Antibody Fv recognition of a small ubiquitin-related modifier

The target is small ubiquitin-related modifier 3-like, from Rhopalosiphum.

Target sequence: MENILNWRHILRSLRNKKVPSEQITLKVLGQDNRVMQFKIGKITQLSKMMSAYCENTGIAYNSVRFRFDGQPVNTIDTPASLKLKEGDIIEVFQQQTGG

Starting Fv, numbered sequentially along each chain: VH: DVQLQESGPSLVKPSQTLSLTCSVTGDSVSEGVWSWIRKFPGNRLEYMGYVNYSGSTYYNPSLKSRISITRDTSKNQYYLDLNSVTTEDTATYYCANFTGVYWGQGTLVTVSA VL: DIVLTQSPATLSVTPGNSVSLSCRASQSVRFLLHWYQQKSHESPRLLIKYADTRMSGIPSRFRGRGRGTRFRLSINSVETEDFGMYFCQQGYSLPKTFGGGTKLEIK

The two are predicted to dock like this:
């Protein structure tokens, strides 16, 4: 199993103004084989999770791309729009690698 | 719970190396991303760089090869070394986590002959 | 580097009145624009993260808005403890950069 960073701090940093009634846990897998978990509302834009990942790893947001099942994750995508399920993995790649 | 505190000399002579320590309590330096930021006279803030949980670093290109940021996980500290200082390096130096939630109190370093 | 331009440089206000501070980025930073308050002899205090998200303990009179290149921080009914410097900061690219600040002072 991949190492899990201290995700409690990461979850607190995603502070939502509204607490969605339906949430799922997603895993973000970095190229360093570390996994970070996020609990996110099904209608919350994934860009918030992606920016929180960057902030907690020191990565510039514009230096990476995020993919789910080979497809790019766009700024307007939500867990609902991509039909994500509990425990699904989103992968992070360097922008220059092409993926 | 998380507290950061800078320590080091308040006066450094030109051409010398400015060396500062950030002591962290309430969190582990081996986890997270830990930054140095400075504020010049006149209220200009400059992000200097970080050391992360794997020991990897980022340095602002504006500091070129003058900067080094290191850590000692057994002491729960991280450090700033800025080589070949001039009077233009006079500033208040802060340690902070990368998210900007936790900051040290700041330490004024004056570079003067 | 992404340049952040804050205006006005100084804003004089009578307590109880409302103000709005501007931050403009030289290129899009999407929603990755954050606001700090710094009072004399204190460290910066993170007020708003991700353009519009208030940090824990920040009064509701502080409100952020904006996306892309134009952002504003509003303070409704300024209180005496609100006087000081305000900085915007972008987290979209490295290095992180700060605006030049707006000084909020008593009129």
């Amino acid at each position: 199993m991949e190492n899990i960073l201290n995700w409690r701090h990461i979850l607190r940093s995603l502070r939502n103004k509204k607490v969605p009634s339906e949430q799922i846990t997603l895993k973000v897998l970095g190229q360093d084989n570390r996994v970070m978990q996020f609990k996110i509302g099904k209608i919350t834009q994934l860009s918030k999770m992606m920016s929180a990942y960057c902030e907690n790893t020191g990565i510039a947001y514009n230096s990476v791309r995020f993919r789910f099942d080979g497809q790019p994750v766009n700024t307007i995508d939500t867990p609902a729009s991509l039909k994500l399920k509990e425990g699904d993995i989103i992968e992070v790649f360097q922008q220059q690698t092409g993926g | 719970d998380v507290q950061l505190q800078e320590s080091g000399p308040s006066l450094v002579k030109p051409s010398q190396t400015l060396s500062l320590t950030c002591s962290v309590t309430g969190d582990s330096v081996s986890e997270g991303v830990w930054s140095w930021i400075r504020k010049f006279p006149g209220n200009r803030l400059e992000y200097m760089g970080y050391v992360n949980y794997s020991g990897s670093t980022y340095y602002n290109p504006s500091l070129k090869s003058r900067i080094s940021i290191t850590r000692d996980t057994s002491k729960n500290q991280y450090y700033l070394d800025l080589n070949s200082v001039t009077t233009e390096d006079t500033a208040t130096y802060y340690c902070a986590n990368f998210t900007g939630v936790y900051w040290g109190q700041g330490t004024l370093v004056t570079v003067s002959a | 580097d992404i340049v952040l331009t804050q205006s006005p440089a100084t804003l004089s206000v009578t307590p109880g009145n409302s103000v709005s501070l501007s931050c403009r980025a030289s290129q899009s930073v999407r929603f990755l624009l954050h606001w700090y308050q710094q009072k004399s002899h204190e460290s910066p205090r993170l007020l708003i993260k991700y353009a519009d998200t208030r940090m824990s303990g920040i009064p509701s009179r502080f409100r952020g808005r904006g996306r892309g290149t134009r952002f504003r921080l509003s303070i409704n009914s300024v209180e005496t403890e609100d006087f000081g410097m305000y900085f915007c900061q972008q987290g979209y690219s490295l290095p992180k950069t700060f605006g030049g600040g707006t000084k909020l002072e008593i009129k």

All structures and effects on binding described here are computed predictions, not measurements.

Round 1. Heavy p.Tyr53Ser and light p.Leu94Phe together give a design that is less likely to bind than the starting one, by the model. Heavy Tyr53, in CDR-H2, hydrogen-bonds to target Asp32 and lies against Arg34 and Thr57, while light Leu94, in CDR-L3, rests on target Ala60. The variant has no reliably predicted pose. Serine may be too short or phenylalanine too bulky, but the two effects cannot be separated.

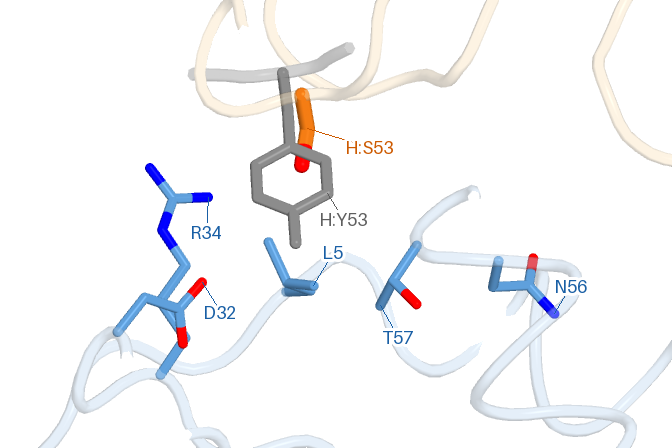
Heavy p.Tyr53Ser is laid onto the earlier pose, with the old side chain gray, the new one orange, and target residues including Asp32, Arg34 and Thr57 blue. In every panel, a dashed line is a polar contact in that particular model; the description keeps to bonds found in a majority of the models.

Round 2. With light p.Ser56Asn, the design is level with the starting one by the score. Neither serine nor asparagine at this CDR-L2 position keeps a consistent contact with the target, which may explain the tie, although the pose shifts. The starting Fv remains the best design so far.

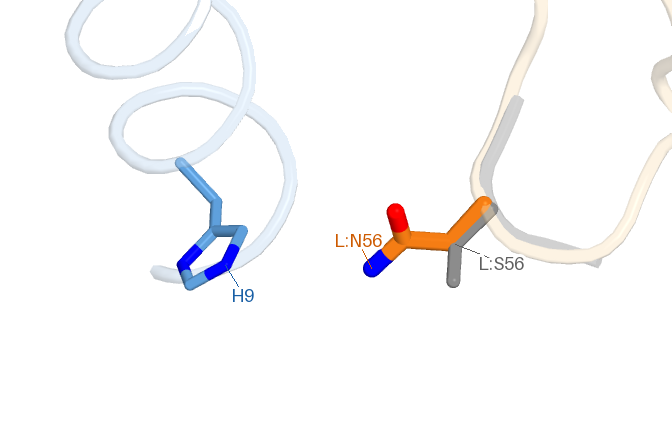
Light p.Ser56Asn is shown with target His9, the old binder laid onto the new pose.

Round 3. Heavy p.Tyr53Glu is inferior by the score. A carboxylate could in principle pair with target Arg34, yet the model finds no convincing placement for the complex. Charge apparently cannot replace the broad ring that lies across target Arg34 and Thr57.

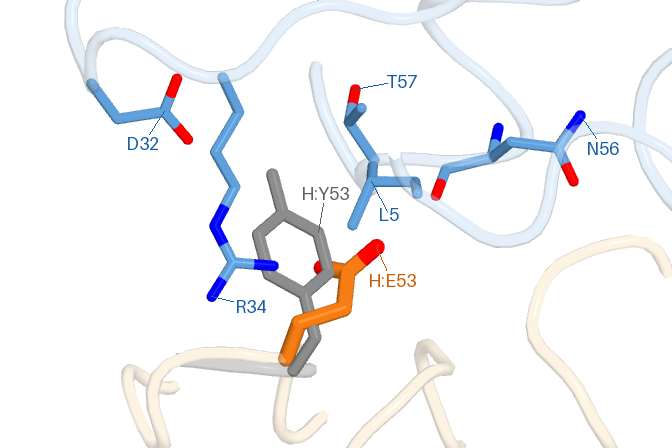
Heavy p.Tyr53Glu is laid onto the earlier pose, with target Asp32, Arg34 and Thr57.

Round 4. Heavy p.Tyr53Leu makes binding less likely, by the model. Leucine offers a nonpolar surface but lacks both the flat ring and the hydroxyl, and the pose is again uncertain. Taken with the glutamate result, this suggests that the site suits tyrosine's combination of shape and polarity. Heavy Tyr53 stays.

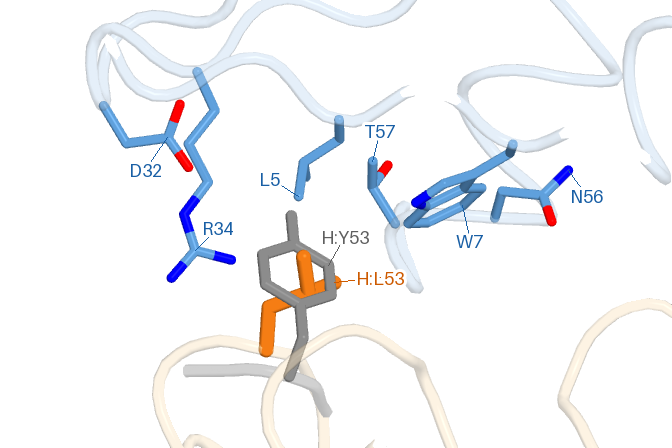
Heavy p.Tyr53Leu appears with target residues including Asp32, Arg34 and Thr57.

Round 5. Heavy p.Thr99Ser with light p.Gly91Ser is superior by the score, and both changes enter the best design so far. In CDR-H3, Thr99 presses against target Glu55, whereas serine only grazes it. In CDR-L3, Gly91 brushes target Tyr61, and serine adds a faint contact with Glu55. Light Tyr50 also stops leaning on Glu55. Less crowding around this charged helix residue may help, but neither change can be credited alone.

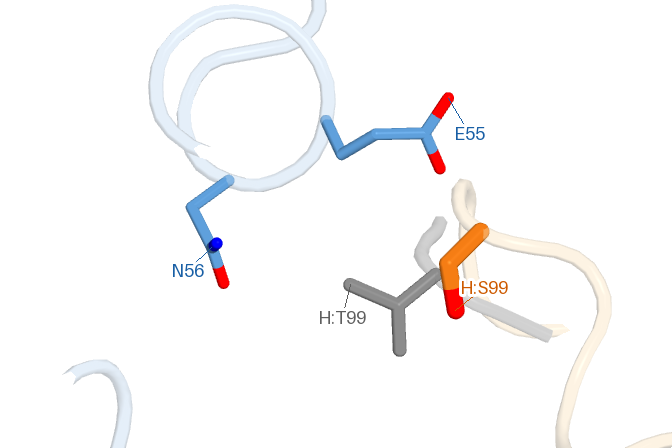
Heavy p.Thr99Ser is shown with target Glu55 and Asn56.

Round 6. Combining heavy p.Ser54Gln and light p.Leu32Ser leaves the Fv far less likely to bind than the best design so far, by the model. Heavy Ser54, in CDR-H2, only skims target Arg34, while light Leu32, in CDR-L1, sits against target Tyr61. No dependable pose emerges afterward. Losing the leucine's nonpolar contact is a plausible cause, though the glutamine may contribute. Neither change is kept.

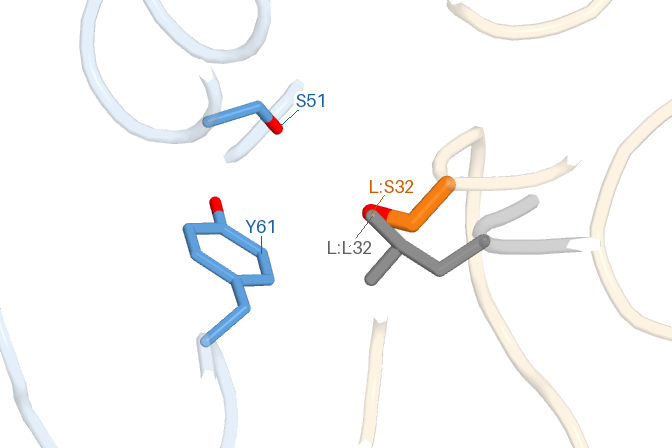
Light p.Leu32Ser is shown with target Ser51 and Tyr61.

Round 7. Heavy p.Tyr50Met and heavy p.Phe98Leu are jointly far inferior by the score and are dropped. Both original rings meet target Gly58: Tyr50, in CDR-H2, also hydrogen-bonds to its backbone, and Phe98, in CDR-H3, also covers target Glu55. Glycine has no side chain, so flat rings can approach closely. The variant cannot be placed with confidence, perhaps because it loses both rings at once.

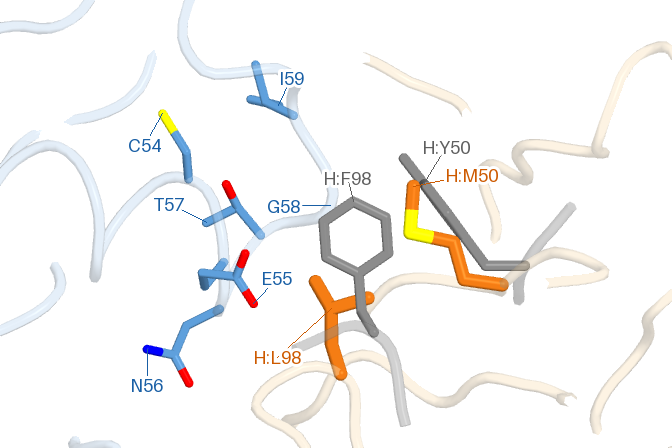
Heavy p.Tyr50Met and p.Phe98Leu appear with target Cys54 through Ile59.

Round 8. Light p.Ser93Asp lowers the likelihood of binding, by the model. Both serine and aspartate at this CDR-L3 position make only glancing contact with target Ala60 and Asn62. Elsewhere, heavy Glu31 gains a salt bridge to target Arg8. These contacts do not explain the decline, and serine is retained.

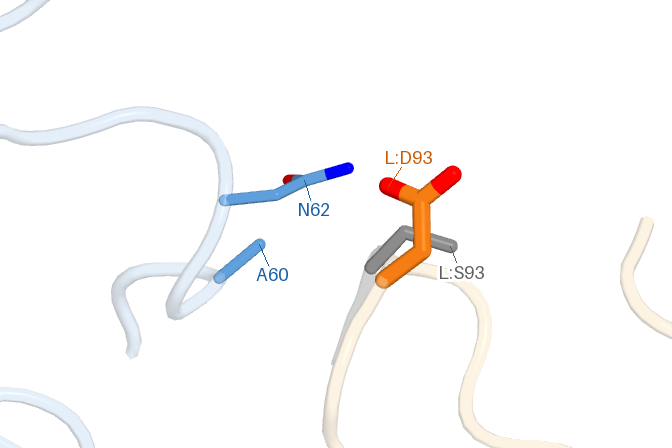
Light p.Ser93Asp is shown with target Ala60 and Asn62.

Round 9. Heavy p.Tyr50Met, now paired with the reversion heavy p.Ser99Thr, proves inferior by the score. Methionine still lies against target Gly58 but loses the backbone hydrogen bond, and threonine resumes its closer contact with target Glu55. Either could account for the cost, and neither is carried forward.

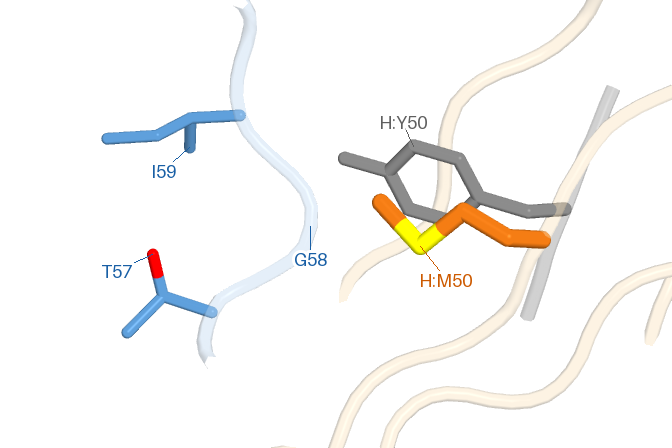
Heavy p.Tyr50Met appears with target Thr57, Gly58 and Ile59.

Round 10. With light p.Leu32Trp and light p.Tyr92Lys, the model rates binding far less likely. Both original residues contact target Tyr61. Light Tyr92, in CDR-L3, also lies against target Asn62, and its backbone hydrogen-bonds to the backbone of that pair. The variant's pose is unresolved. Tryptophan may crowd the patch, or lysine may poorly replace a ring, and both are discarded.

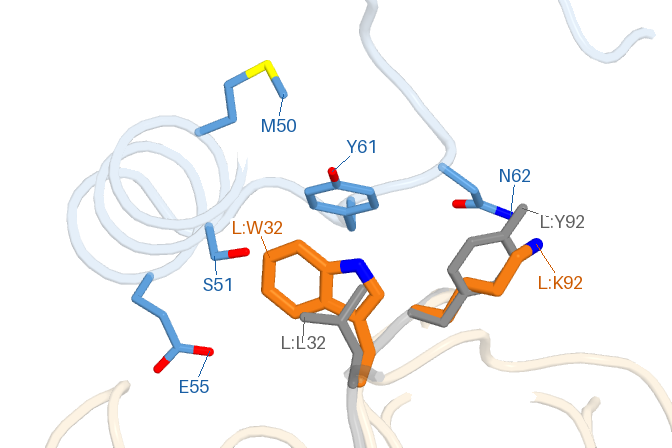
Light p.Leu32Trp and p.Tyr92Lys are laid onto the earlier pose, with target residues including Ser51, Tyr61 and Asn62.

Round 11. Light p.Phe31Thr plus light p.Tyr92Asn is, by the score, far inferior to the best design so far. In that design light Phe31, in CDR-L1, covers target Ser47, Ser51 and Tyr61, the last of which it shares with light Tyr92. Two smaller polar residues yield no trustworthy pose. This points to a need for aromatic packing here, without showing which ring matters more. Both rings stay.

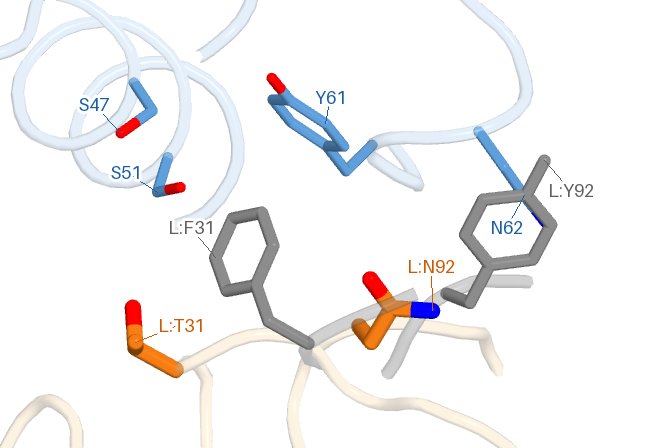
Light p.Phe31Thr and p.Tyr92Asn appear with target Ser47, Ser51, Tyr61 and Asn62.

Round 12. Light p.Tyr50Asn makes the Fv more likely to bind, by the model, and joins the best design so far. This CDR-L2 tyrosine rests against target Ser51, whereas asparagine hydrogen-bonds to it. A compact amide seems a better partner than a large ring for this small polar helix residue.

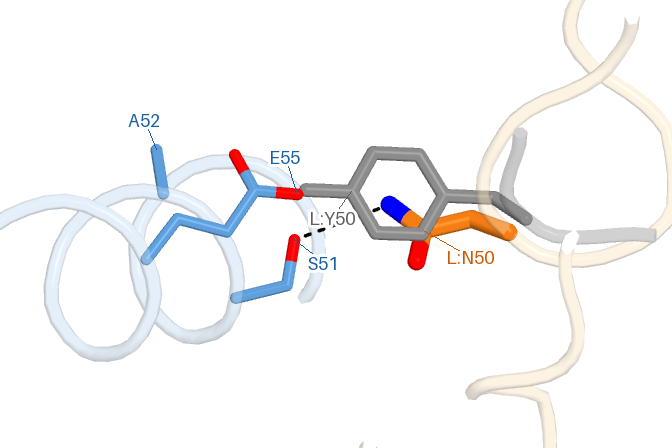
Light p.Tyr50Asn is shown with target Ser51, Ala52 and Glu55.

Round 13. Light p.Lys49Ser is superior by the score and is carried forward. The framework lysine forms a salt bridge with target Glu55, while serine has no lasting contact with the target. The contacts alone do not explain the gain. One possibility is that the bridge does not repay the cost of confining and desolvating a long charged side chain.

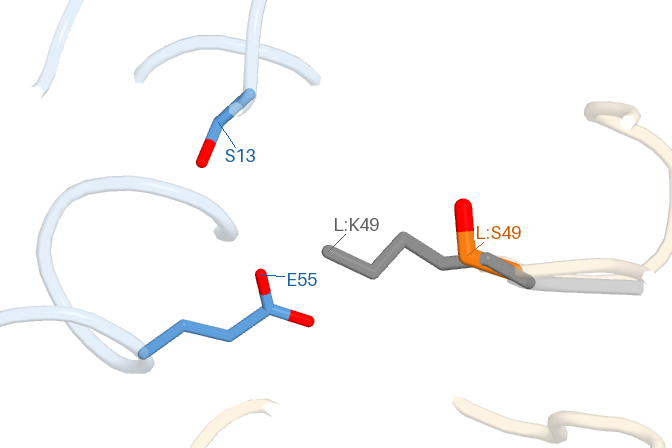
Light p.Lys49Ser is shown with target Ser13 and Glu55.

Round 14. Heavy p.Ser54Tyr leaves the Fv about as likely to bind as the best design so far, by the model. Serine scarcely reaches target Arg34, whereas tyrosine lies against target Asp32 and hydrogen-bonds to it. The added contacts bring no clear predicted benefit, so serine remains.

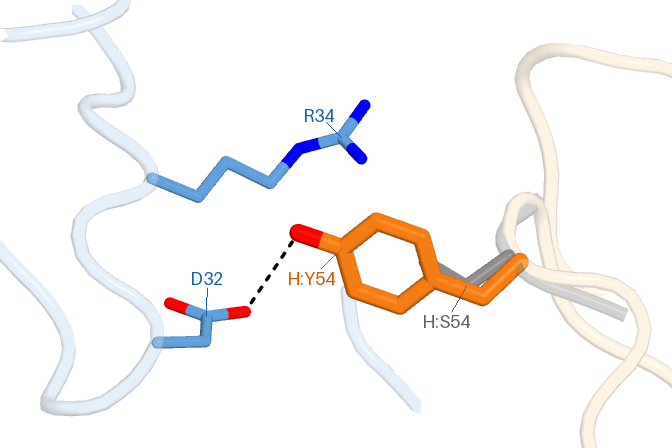
Heavy p.Ser54Tyr appears with target Asp32 and Arg34.

Round 15. Heavy p.Ser99Pro is far inferior by the score and is not kept. Proline fits against target Glu55 more closely than serine does, heavy Val33 gains contact with target Asn56, and heavy Asn52 hydrogen-bonds to the backbone of target Thr57. However, heavy Phe98 loses its packing against target Glu55 and Gly58. Proline's constrained backbone probably reshapes CDR-H3 at the expense of that neighboring ring.

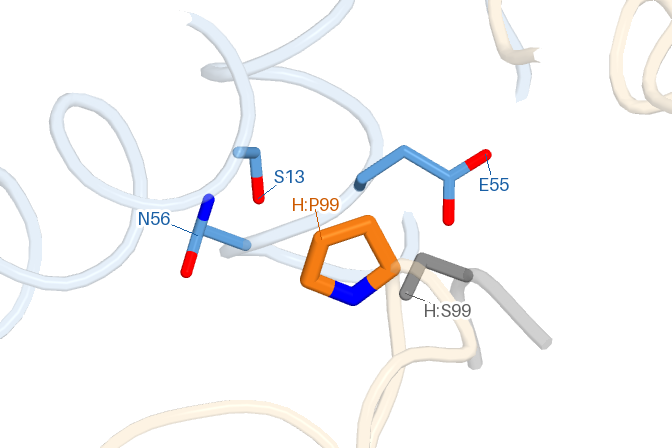
Heavy p.Ser99Pro is shown with target Ser13, Glu55 and Asn56.

The best design overall comes from round 13 and carries heavy p.Thr99Ser with light p.Lys49Ser, p.Tyr50Asn and p.Gly91Ser. By the model, it is far more likely to bind than the starting Fv, and its interface is predicted with confidence.

Final sequence: VH: DVQLQESGPSLVKPSQTLSLTCSVTGDSVSEGVWSWIRKFPGNRLEYMGYVNYSGSTYYNPSLKSRISITRDTSKNQYYLDLNSVTTEDTATYYCANFSGVYWGQGTLVTVSA VL: DIVLTQSPATLSVTPGNSVSLSCRASQSVRFLLHWYQQKSHESPRLLISNADTRMSGIPSRFRGRGRGTRFRLSINSVETEDFGMYFCQQSYSLPKTFGGGTKLEIK

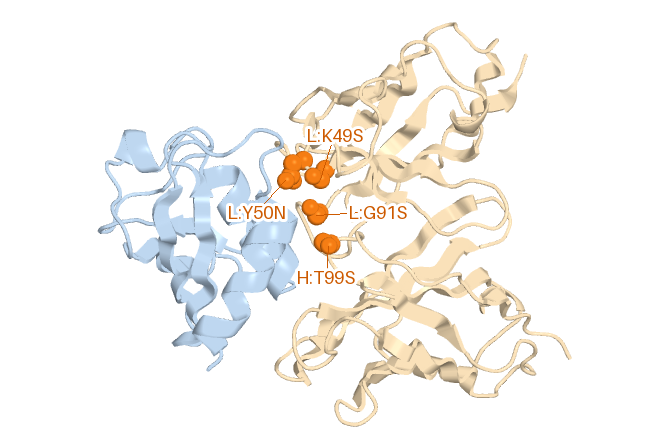
The whole final complex shows the target in pale blue and the binder in pale orange, with side chains that differ from the start as orange spheres.

The predictions favor aromatic and nonpolar side chains around two target landmarks, Gly58 and Tyr61, although much of the evidence comes from paired changes. Heavy Val33, Tyr50 and Phe98 surround Gly58, with Tyr50 hydrogen-bonding to its backbone, and heavy Tyr53 covers target Arg34 and Thr57. Light Phe31, Leu32 and Tyr92 gather around Tyr61, with Tyr92 adding backbone hydrogen bonding and light Leu94 resting on target Ala60. Heavy Asp27 forms a salt bridge with target Arg8 and light Arg30 hydrogen-bonds to target Thr75, though no round tests either.

Facing target Ser51 and Glu55, the predictions favor small, neutral polar residues: asparagine at light 50, serine at light 49, and serines at heavy 99 and light 91 taken as a pair. They disfavor removing the central aromatic rings, placing proline at heavy 99 or aspartate at light 93, and assuming that an extra contact or salt bridge is an improvement in itself.